Student: How does a nanobody hold on to a site where exposed leucines and an isoleucine lie beside charged side chains and open backbone groups? The target is a cyclic nucleotide-binding domain-containing protein from Capnocytophaga.

Target sequence: MLLNYFSSLTPLTEKESALIDSLFVERTFRKRETLWQEGDPCKYFYFVEEGCLKLYKVDDKGGEHIFQFATENHWLTDMRSFQEKTPSLLTAEALEETSTRAITLENLNRLYEEIPALNLVFRKLSERNQQVLQDRILELLSGSAQDCYVSFSKHYPQLIHRLPQTQIAAFLGITPEFFSKMKAQLLRQ

Starting nanobody: EVQLVESGGGLVQTGGSLRLSCTASGSSFDFYVMGWYRQVPGTQYELVAGIFSYGLTVYEDSVKGRFTISRDNAKNTLYLQMNSLKPEDTGMYYCAGRSQEADRASWGQGTQVTVSS

In silico complex, binder last:
Amino acid sequence: MLLNYFSSLTPLTEKESALIDSLFVERTFRKRETLWQEGDPCKYFYFVEEGCLKLYKVDDKGGEHIFQFATENHWLTDMRSFQEKTPSLLTAEALEETSTRAITLENLNRLYEEIPALNLVFRKLSERNQQVLQDRILELLSGSAQDCYVSFSKHYPQLIHRLPQTQIAAFLGITPEFFSKMKAQLLRQ
Amino acid sequence: EVQLVESGGGLVQTGGSLRLSCTASGSSFDFYVMGWYRQVPGTQYELVAGIFSYGLTVYEDSVKGRFTISRDNAKNTLYLQMNSLKPEDTGMYYCAGRSQEADRASWGQGTQVTVSS
Repeated sequence: MLLNYFSSLTPLTEKESALIDSLFVERTFRKRETLWQEGDPCKYFYFVEEGCLKLYKVDDKGGEHIFQFATENHWLTDMRSFQEKTPSLLTAEALEETSTRAITLENLNRLYEEIPALNLVFRKLSERNQQVLQDRILELLSGSAQDCYVSFSKHYPQLIHRLPQTQIAAFLGITPEFFSKMKAQLLRQ
Repeated sequence: EVQLVESGGGLVQTGGSLRLSCTASGSSFDFYVMGWYRQVPGTQYELVAGIFSYGLTVYEDSVKGRFTISRDNAKNTLYLQMNSLKPEDTGMYYCAGRSQEADRASWGQGTQVTVSS
């Protein structure tokens, strides 16, 4: 799974593949188990092999705001906390039983030195993640709630029926009540 | 009805700085997401910077490192600090915000920024 992800993006020797496999540790999480909580440093960059994670914050009124979902072949971390070794402002949690491969910053830097092609792989990953976030804010500010839901359906087709509606609403930045009304209007059209 | 009013635009020389402000009517600044857009004459609207209520920010590539978006909830105000301005930054700048119960964002009327060579 992890090695298939990398080999699909760049050729790897057997020695390079063995190094990757040795530097990534297995981390598994039960449903509702946190990877880290707000206030803790994020120690790892996680690759999801099977399952689903969310990255989120709870506001002062108890409302949940979901930044990101990560499912099979996706990555998850709080990049600022991971790189700067500072407390995270975010919580990561498993939405279902989830298996991951995880790497520390120190070992990731070793991979960059030993396998220079991975610099390009992770640079492209970072660029794509920035573009996705920029597109998401653009859609939230420029489009309707329906446009945002349609975009979610295209980017996360396997999650549309897998997740509770309240979690999708929290990702879209709308209340569950408004989400229900919007979906009812879509069905009448 | 929430109204957004931008201010702080003007004429500035290349390399200069401006600070844009956007003030919401009323006592609550309860936008899930806010942002600054600009329209350069003859072009479409461009997202310059965005900020979620929980603090995450996003910047358009050409302004990254030069512009800083921030908000002050006590003053019901969104800011855009613009440093190292270039002629390409010239345009009409709009504030936008969307609450969790709104179908669409609210937009301000805009403030002009002109960067001379």

Tutor: It has to cover the greasy surface while giving the polar groups partners. Every structure and outcome here is a computed prediction, with nothing measured experimentally. Numbering runs sequentially along each chain, without an antibody scheme.

Student: Trial 1 makes the nanobody mutations G35W, G97I and D103M. What happens?

Tutor: A large predicted loss. Both glycines sat at the edge of target L141, while binder D103 lay against target S144 and hydrogen-bonded to the A145 backbone. No reliable pose emerges, so crowding near L141 is only an inference.

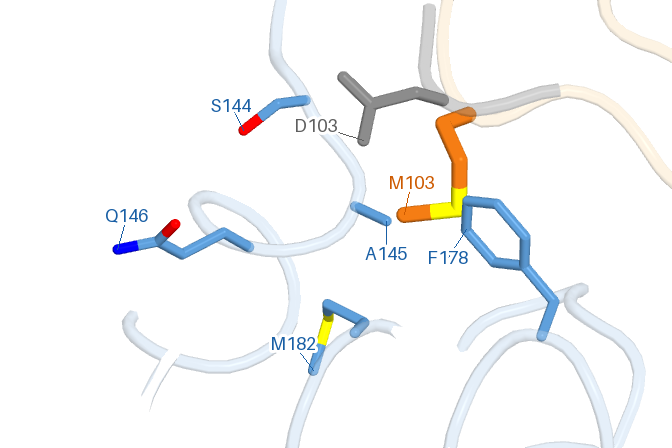
D103M overlaid on the earlier pose near target S144, A145 and F178, with the old side chain gray, the new orange and target residues blue. Here and below, any dashes link polar atoms that lie close in one sampled model; some don't hold up in repeat predictions, and the text doesn't count them.

Student: And trial 2, R98Y with R104K?

Tutor: The pair is predicted to be severely damaging. Binder R98 hydrogen-bonded to the backbone of target L140, and binder R104 rested against target S144. The variant's placement is uncertain. Tyrosine may not reproduce arginine's bond, but either mutation could be responsible.

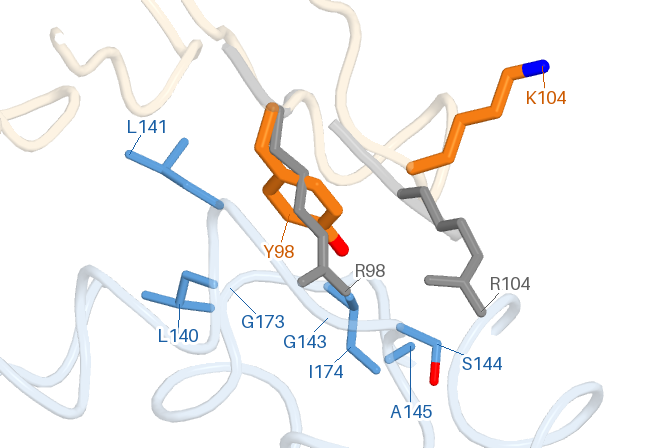
R98Y and R104K overlaid on the earlier pose near target L140 and S144.

Student: What about D30N alone in trial 3?

Tutor: It is predicted to be tolerated, with no real change, and is not kept. Neither side chain holds a lasting target contact, which may be why removing the charge matters little.

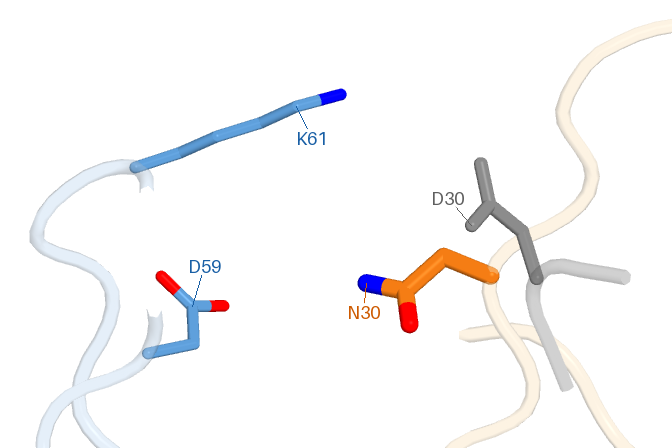
D30N near target D59 and K61.

Student: Trial 4 combines G35D, Y54D and L56I.

Tutor: That brings a large predicted loss and no dependable pose. In CDR2, Y54 lay against target K57, H65 and F67, and binder L56 against target F67 and L133. Losing the ring or putting a charge beside target L141 could each be costly.

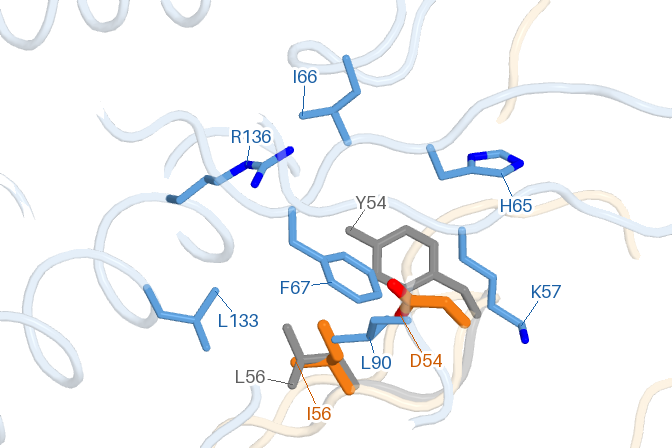
Y54D and L56I overlaid on the earlier pose near target K57, H65, F67 and L133.

Student: How do F52R, Y54N and A102L fare in trial 5?

Tutor: They are predicted to be very damaging. Binder F52 nestled among target L133, R136, I137 and L140, while binder A102 grazed target F178. The variant cannot be placed reliably, but arginine seems ill suited to a greasy patch beside another arginine, and the binder also loses Y54's ring.

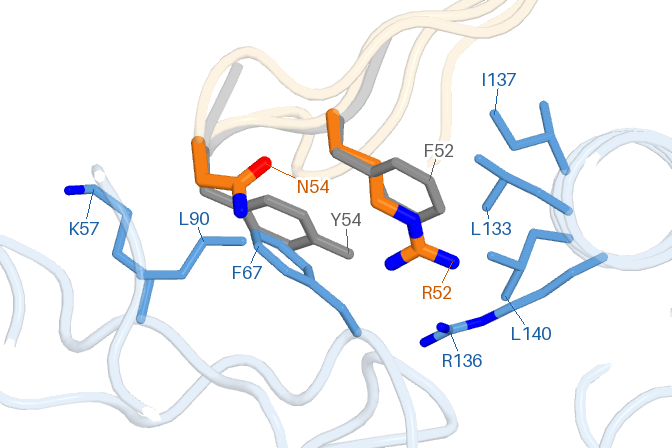
F52R and Y54N overlaid on the earlier pose near target F67, R136 and I137.

Student: Trial 6 has G35Q, L56Y and R98N.

Tutor: The predicted loss is large, with no trustworthy pose. The mutations add bulk near target L141 and F67 and shorten the side chain that reached target L140's backbone. Their effects cannot be separated.

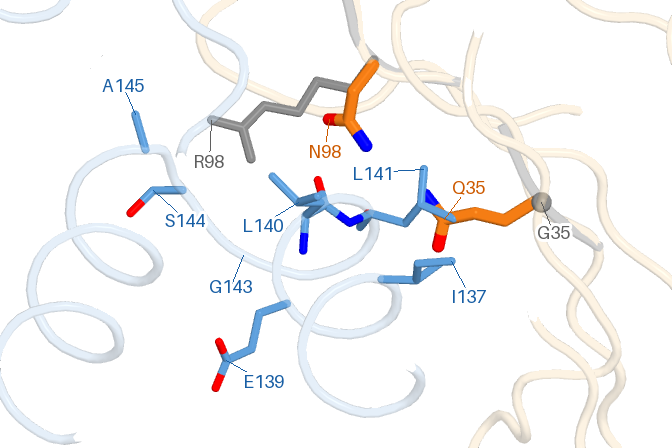
R98N and G35Q overlaid on the earlier pose near target L140 and L141.

Student: What of T57V, E101S and A102L in trial 7?

Tutor: A predicted loss. Binder position 57 gives up a faint contact with target L133, and 101 its faint contacts with target T175 and F178. Leucine at 102 only brushes F178, as alanine did. Such marginal changes do not explain the result.

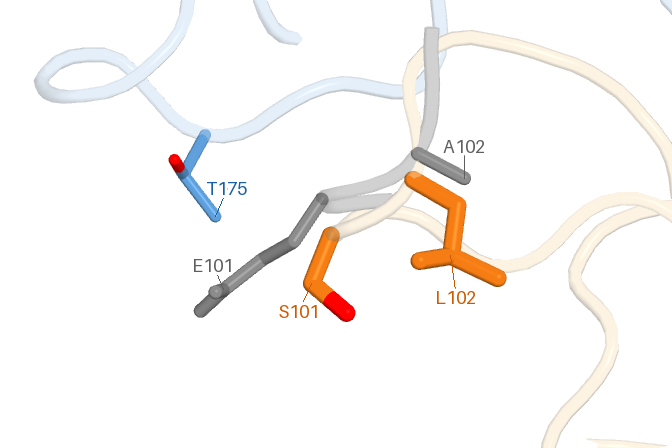
E101S and A102L near target T175.

Student: Trial 8 is T57A by itself.

Tutor: It is predicted to be advantageous and gives the new working design. Alanine has no stable target contact, but binder F52 trades target L133 for F67, and binder Y54 gains target L90. The benefit may be indirect, through a resettling of CDR2.

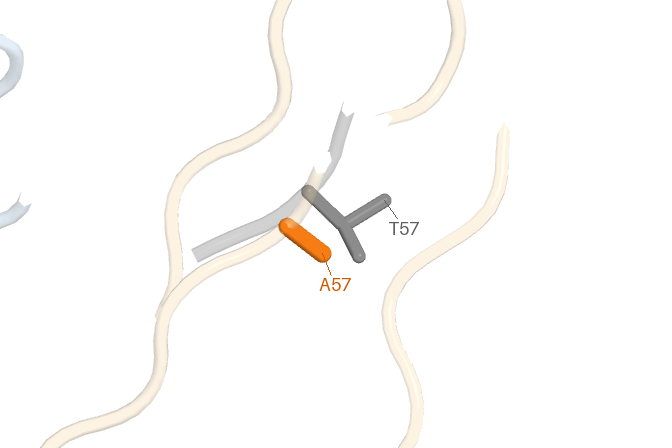
T57A, with no target residue close enough to draw.

Student: Trial 9 adds Y54D, G97T and S99D to that.

Tutor: A large predicted loss follows, leaving the pose unresolved. Binder Y54 covered target K57, F67 and L90, whereas positions 97 and 99 only skimmed target L141 and G173, respectively. Aspartate probably cannot replace that ring, though this trial does not isolate it.

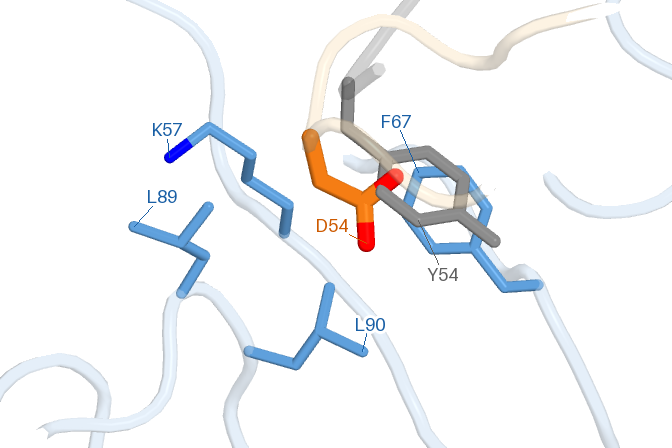
Y54D near target K57, F67 and L90.

Student: And S28T with Q100R, in trial 10?

Tutor: A predicted gain, and both join the working design. Binder T28 now meets target K61. Binder R100 keeps glutamine's contacts with target G173 and I174 and its backbone bond to T175, and adds packing against G63, H65 and T175. Binder R98 also gains a bond to target L172's backbone. Arginine's reach plausibly helps, but the credit belongs to the pair.

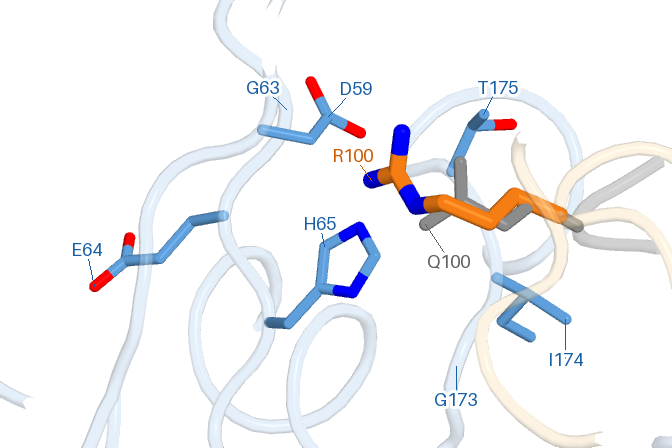
Q100R near target G63, H65 and T175.

Student: Trial 11 removes a hydroxyl with Y59F.

Tutor: This is predicted to be tolerated, about level with the working design, which keeps tyrosine. Both residues bond to target Q134 through their backbone, so the hydroxyl appears dispensable.

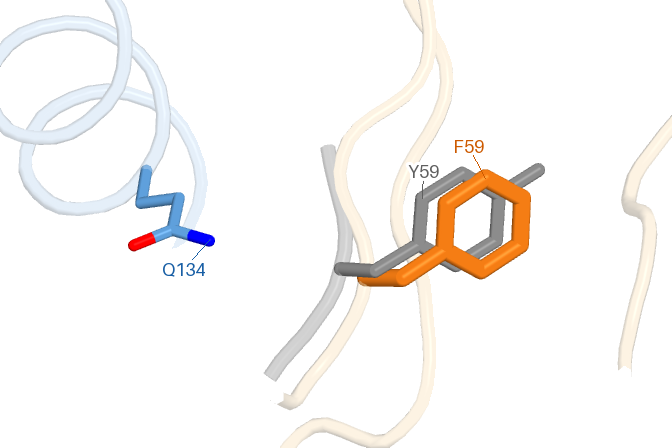
Y59F beside target Q134.

Student: What do Y32G and G50E do in trial 12?

Tutor: They are predicted to be highly damaging. In CDR1, Y32 touched target H65, F67, L140 and G173 and hydrogen-bonded to R136 and the backbones of I66 and F171. Glycine removes that whole side chain, while glutamate at 50 puts charge near target I137. No convincing pose remains, and either could be the cause.

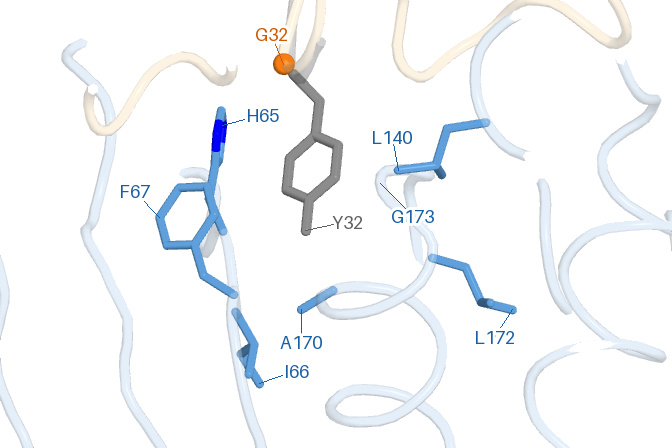
Y32G overlaid on the earlier pose near target H65, I66, F67 and L140.

Student: Trial 13 pairs Y32F with G35L.

Tutor: The result is a large predicted loss. Binder F32 touches target H65, R136 and G173 but has none of tyrosine's hydrogen bonds. Binder L35 gains packing against target I137 and L141, so either that fails to compensate or the added bulk is itself harmful.

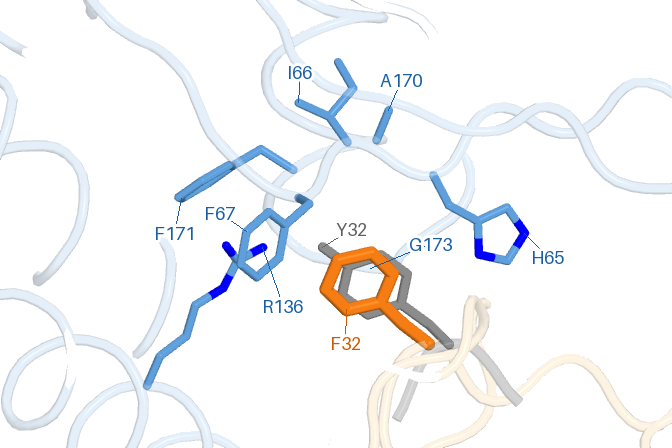
Y32F near target H65, I66, R136 and F171.

Student: And G35W alone, in trial 14?

Tutor: It is predicted to be severely damaging. Glycine only just reached target L141, and with tryptophan there is no reliable pose. The likely reading is that so large a ring has no room against this helix.

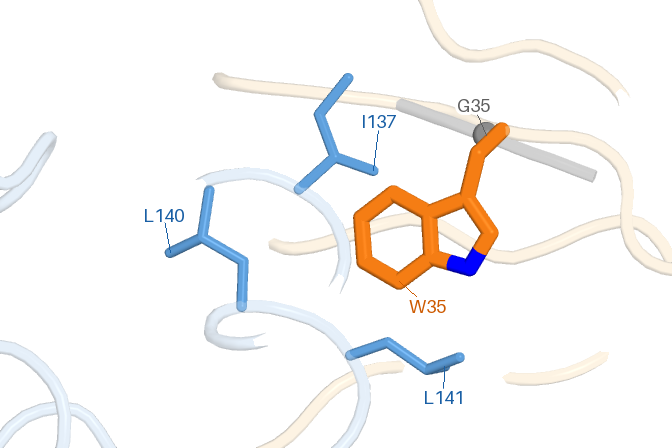
G35W near target I137, L140 and L141.

Student: Trial 15 brings Y32W, M34D and V58M.

Tutor: Together they give a large predicted loss. Binder W32 bonds to target H65 in place of tyrosine's three partners, and binder M58 keeps target I137 but loses L133 and Q134. The bonds from binder S53 to target H65 and binder R98 to target L172 also disappear. Position 34 still grazes target L141, but it usually faces the nanobody's core, where aspartate could be disruptive.

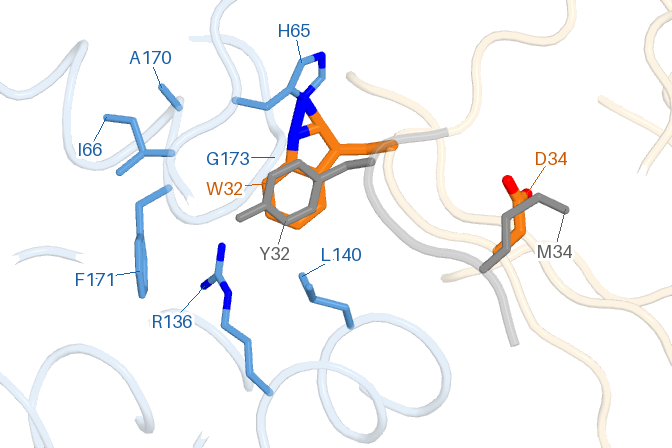
Y32W and M34D near target H65, R136 and L140.

Student: What does R100N do in trial 16?

Tutor: It is predicted to be damaging. Asparagine retains the backbone bond to target T175 but none of arginine's packing. Elsewhere, binder Y32 and F52 lose target F67, although binder Y37 and Y54 gain contacts. This single mutation suggests that the long side chain matters in its own right.

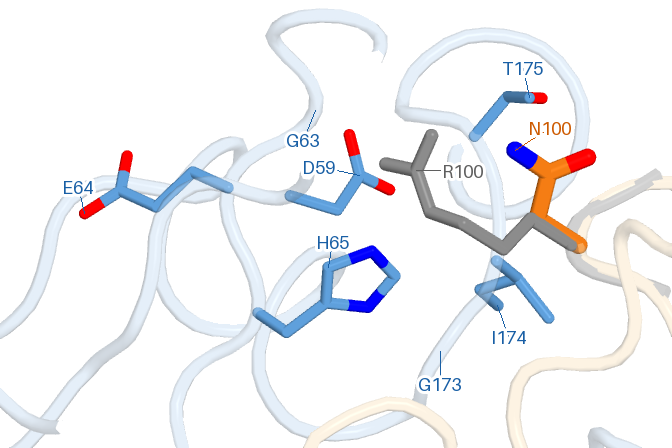
R100N near target G63, H65 and T175.

Student: Trial 17 combines F52L, Y59D and D103N.

Tutor: The combination is predicted to be advantageous, and all three are kept. Binder L52 retains target F67 and I137 while giving up R136 and L140, and binder D59 loses the bond to target Q134. Binder N103 leaves target S144, keeps its bonds to A145 and adds one to Q146's backbone. Binder S53 and Y54 also settle against target H65. These additions may outweigh the lost contacts, but no one mutation can be credited.

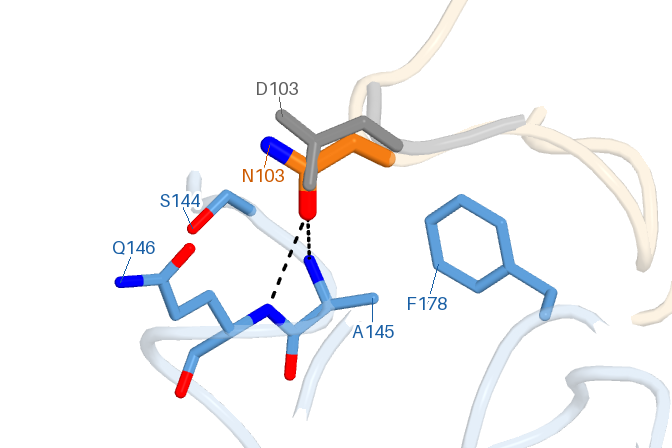
D103N near target S144, A145, Q146 and F178.

Student: Which design is best overall?

Tutor: That one, a large predicted gain over the start, with a confidently modelled interface. It carries S28T, F52L, T57A, Y59D, Q100R and D103N.

Final sequence: EVQLVESGGGLVQTGGSLRLSCTASGSTFDFYVMGWYRQVPGTQYELVAGILSYGLAVDEDSVKGRFTISRDNAKNTLYLQMNSLKPEDTGMYYCAGRSREANRASWGQGTQVTVSS

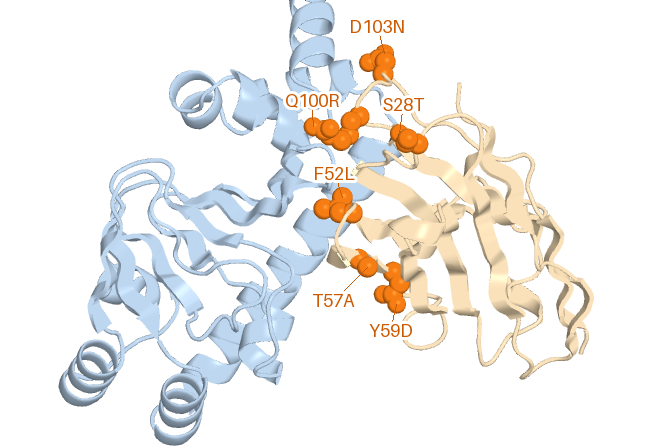
The final complex, with the target pale blue, the binder pale orange and side chains that differ from the start as orange spheres.

Student: So what does this target want from a binder?

Tutor: The predictions favor hydrophobic cover for the target helix from L133 to L141, supplied by binder V33, Y37, L47, L52, V58 and A105. Around target H65 and F67, they favor tyrosines at binder 32 and 54, the former both packing and hydrogen-bonding, although neither was mutated alone. In CDR3, they favor long arginines at 98 and 100 and a small polar residue at 103, all bonding to target backbone. Alanine suits binder 57, just outside the contact surface.

They argue most directly against tryptophan at binder 35 and asparagine at 100. Less certainly, since the evidence comes from combined mutations, they advise against enlarging the glycines at 35, 50 and 97, putting new charges against the greasy helix, or stripping the tyrosine rings from 32 and 54.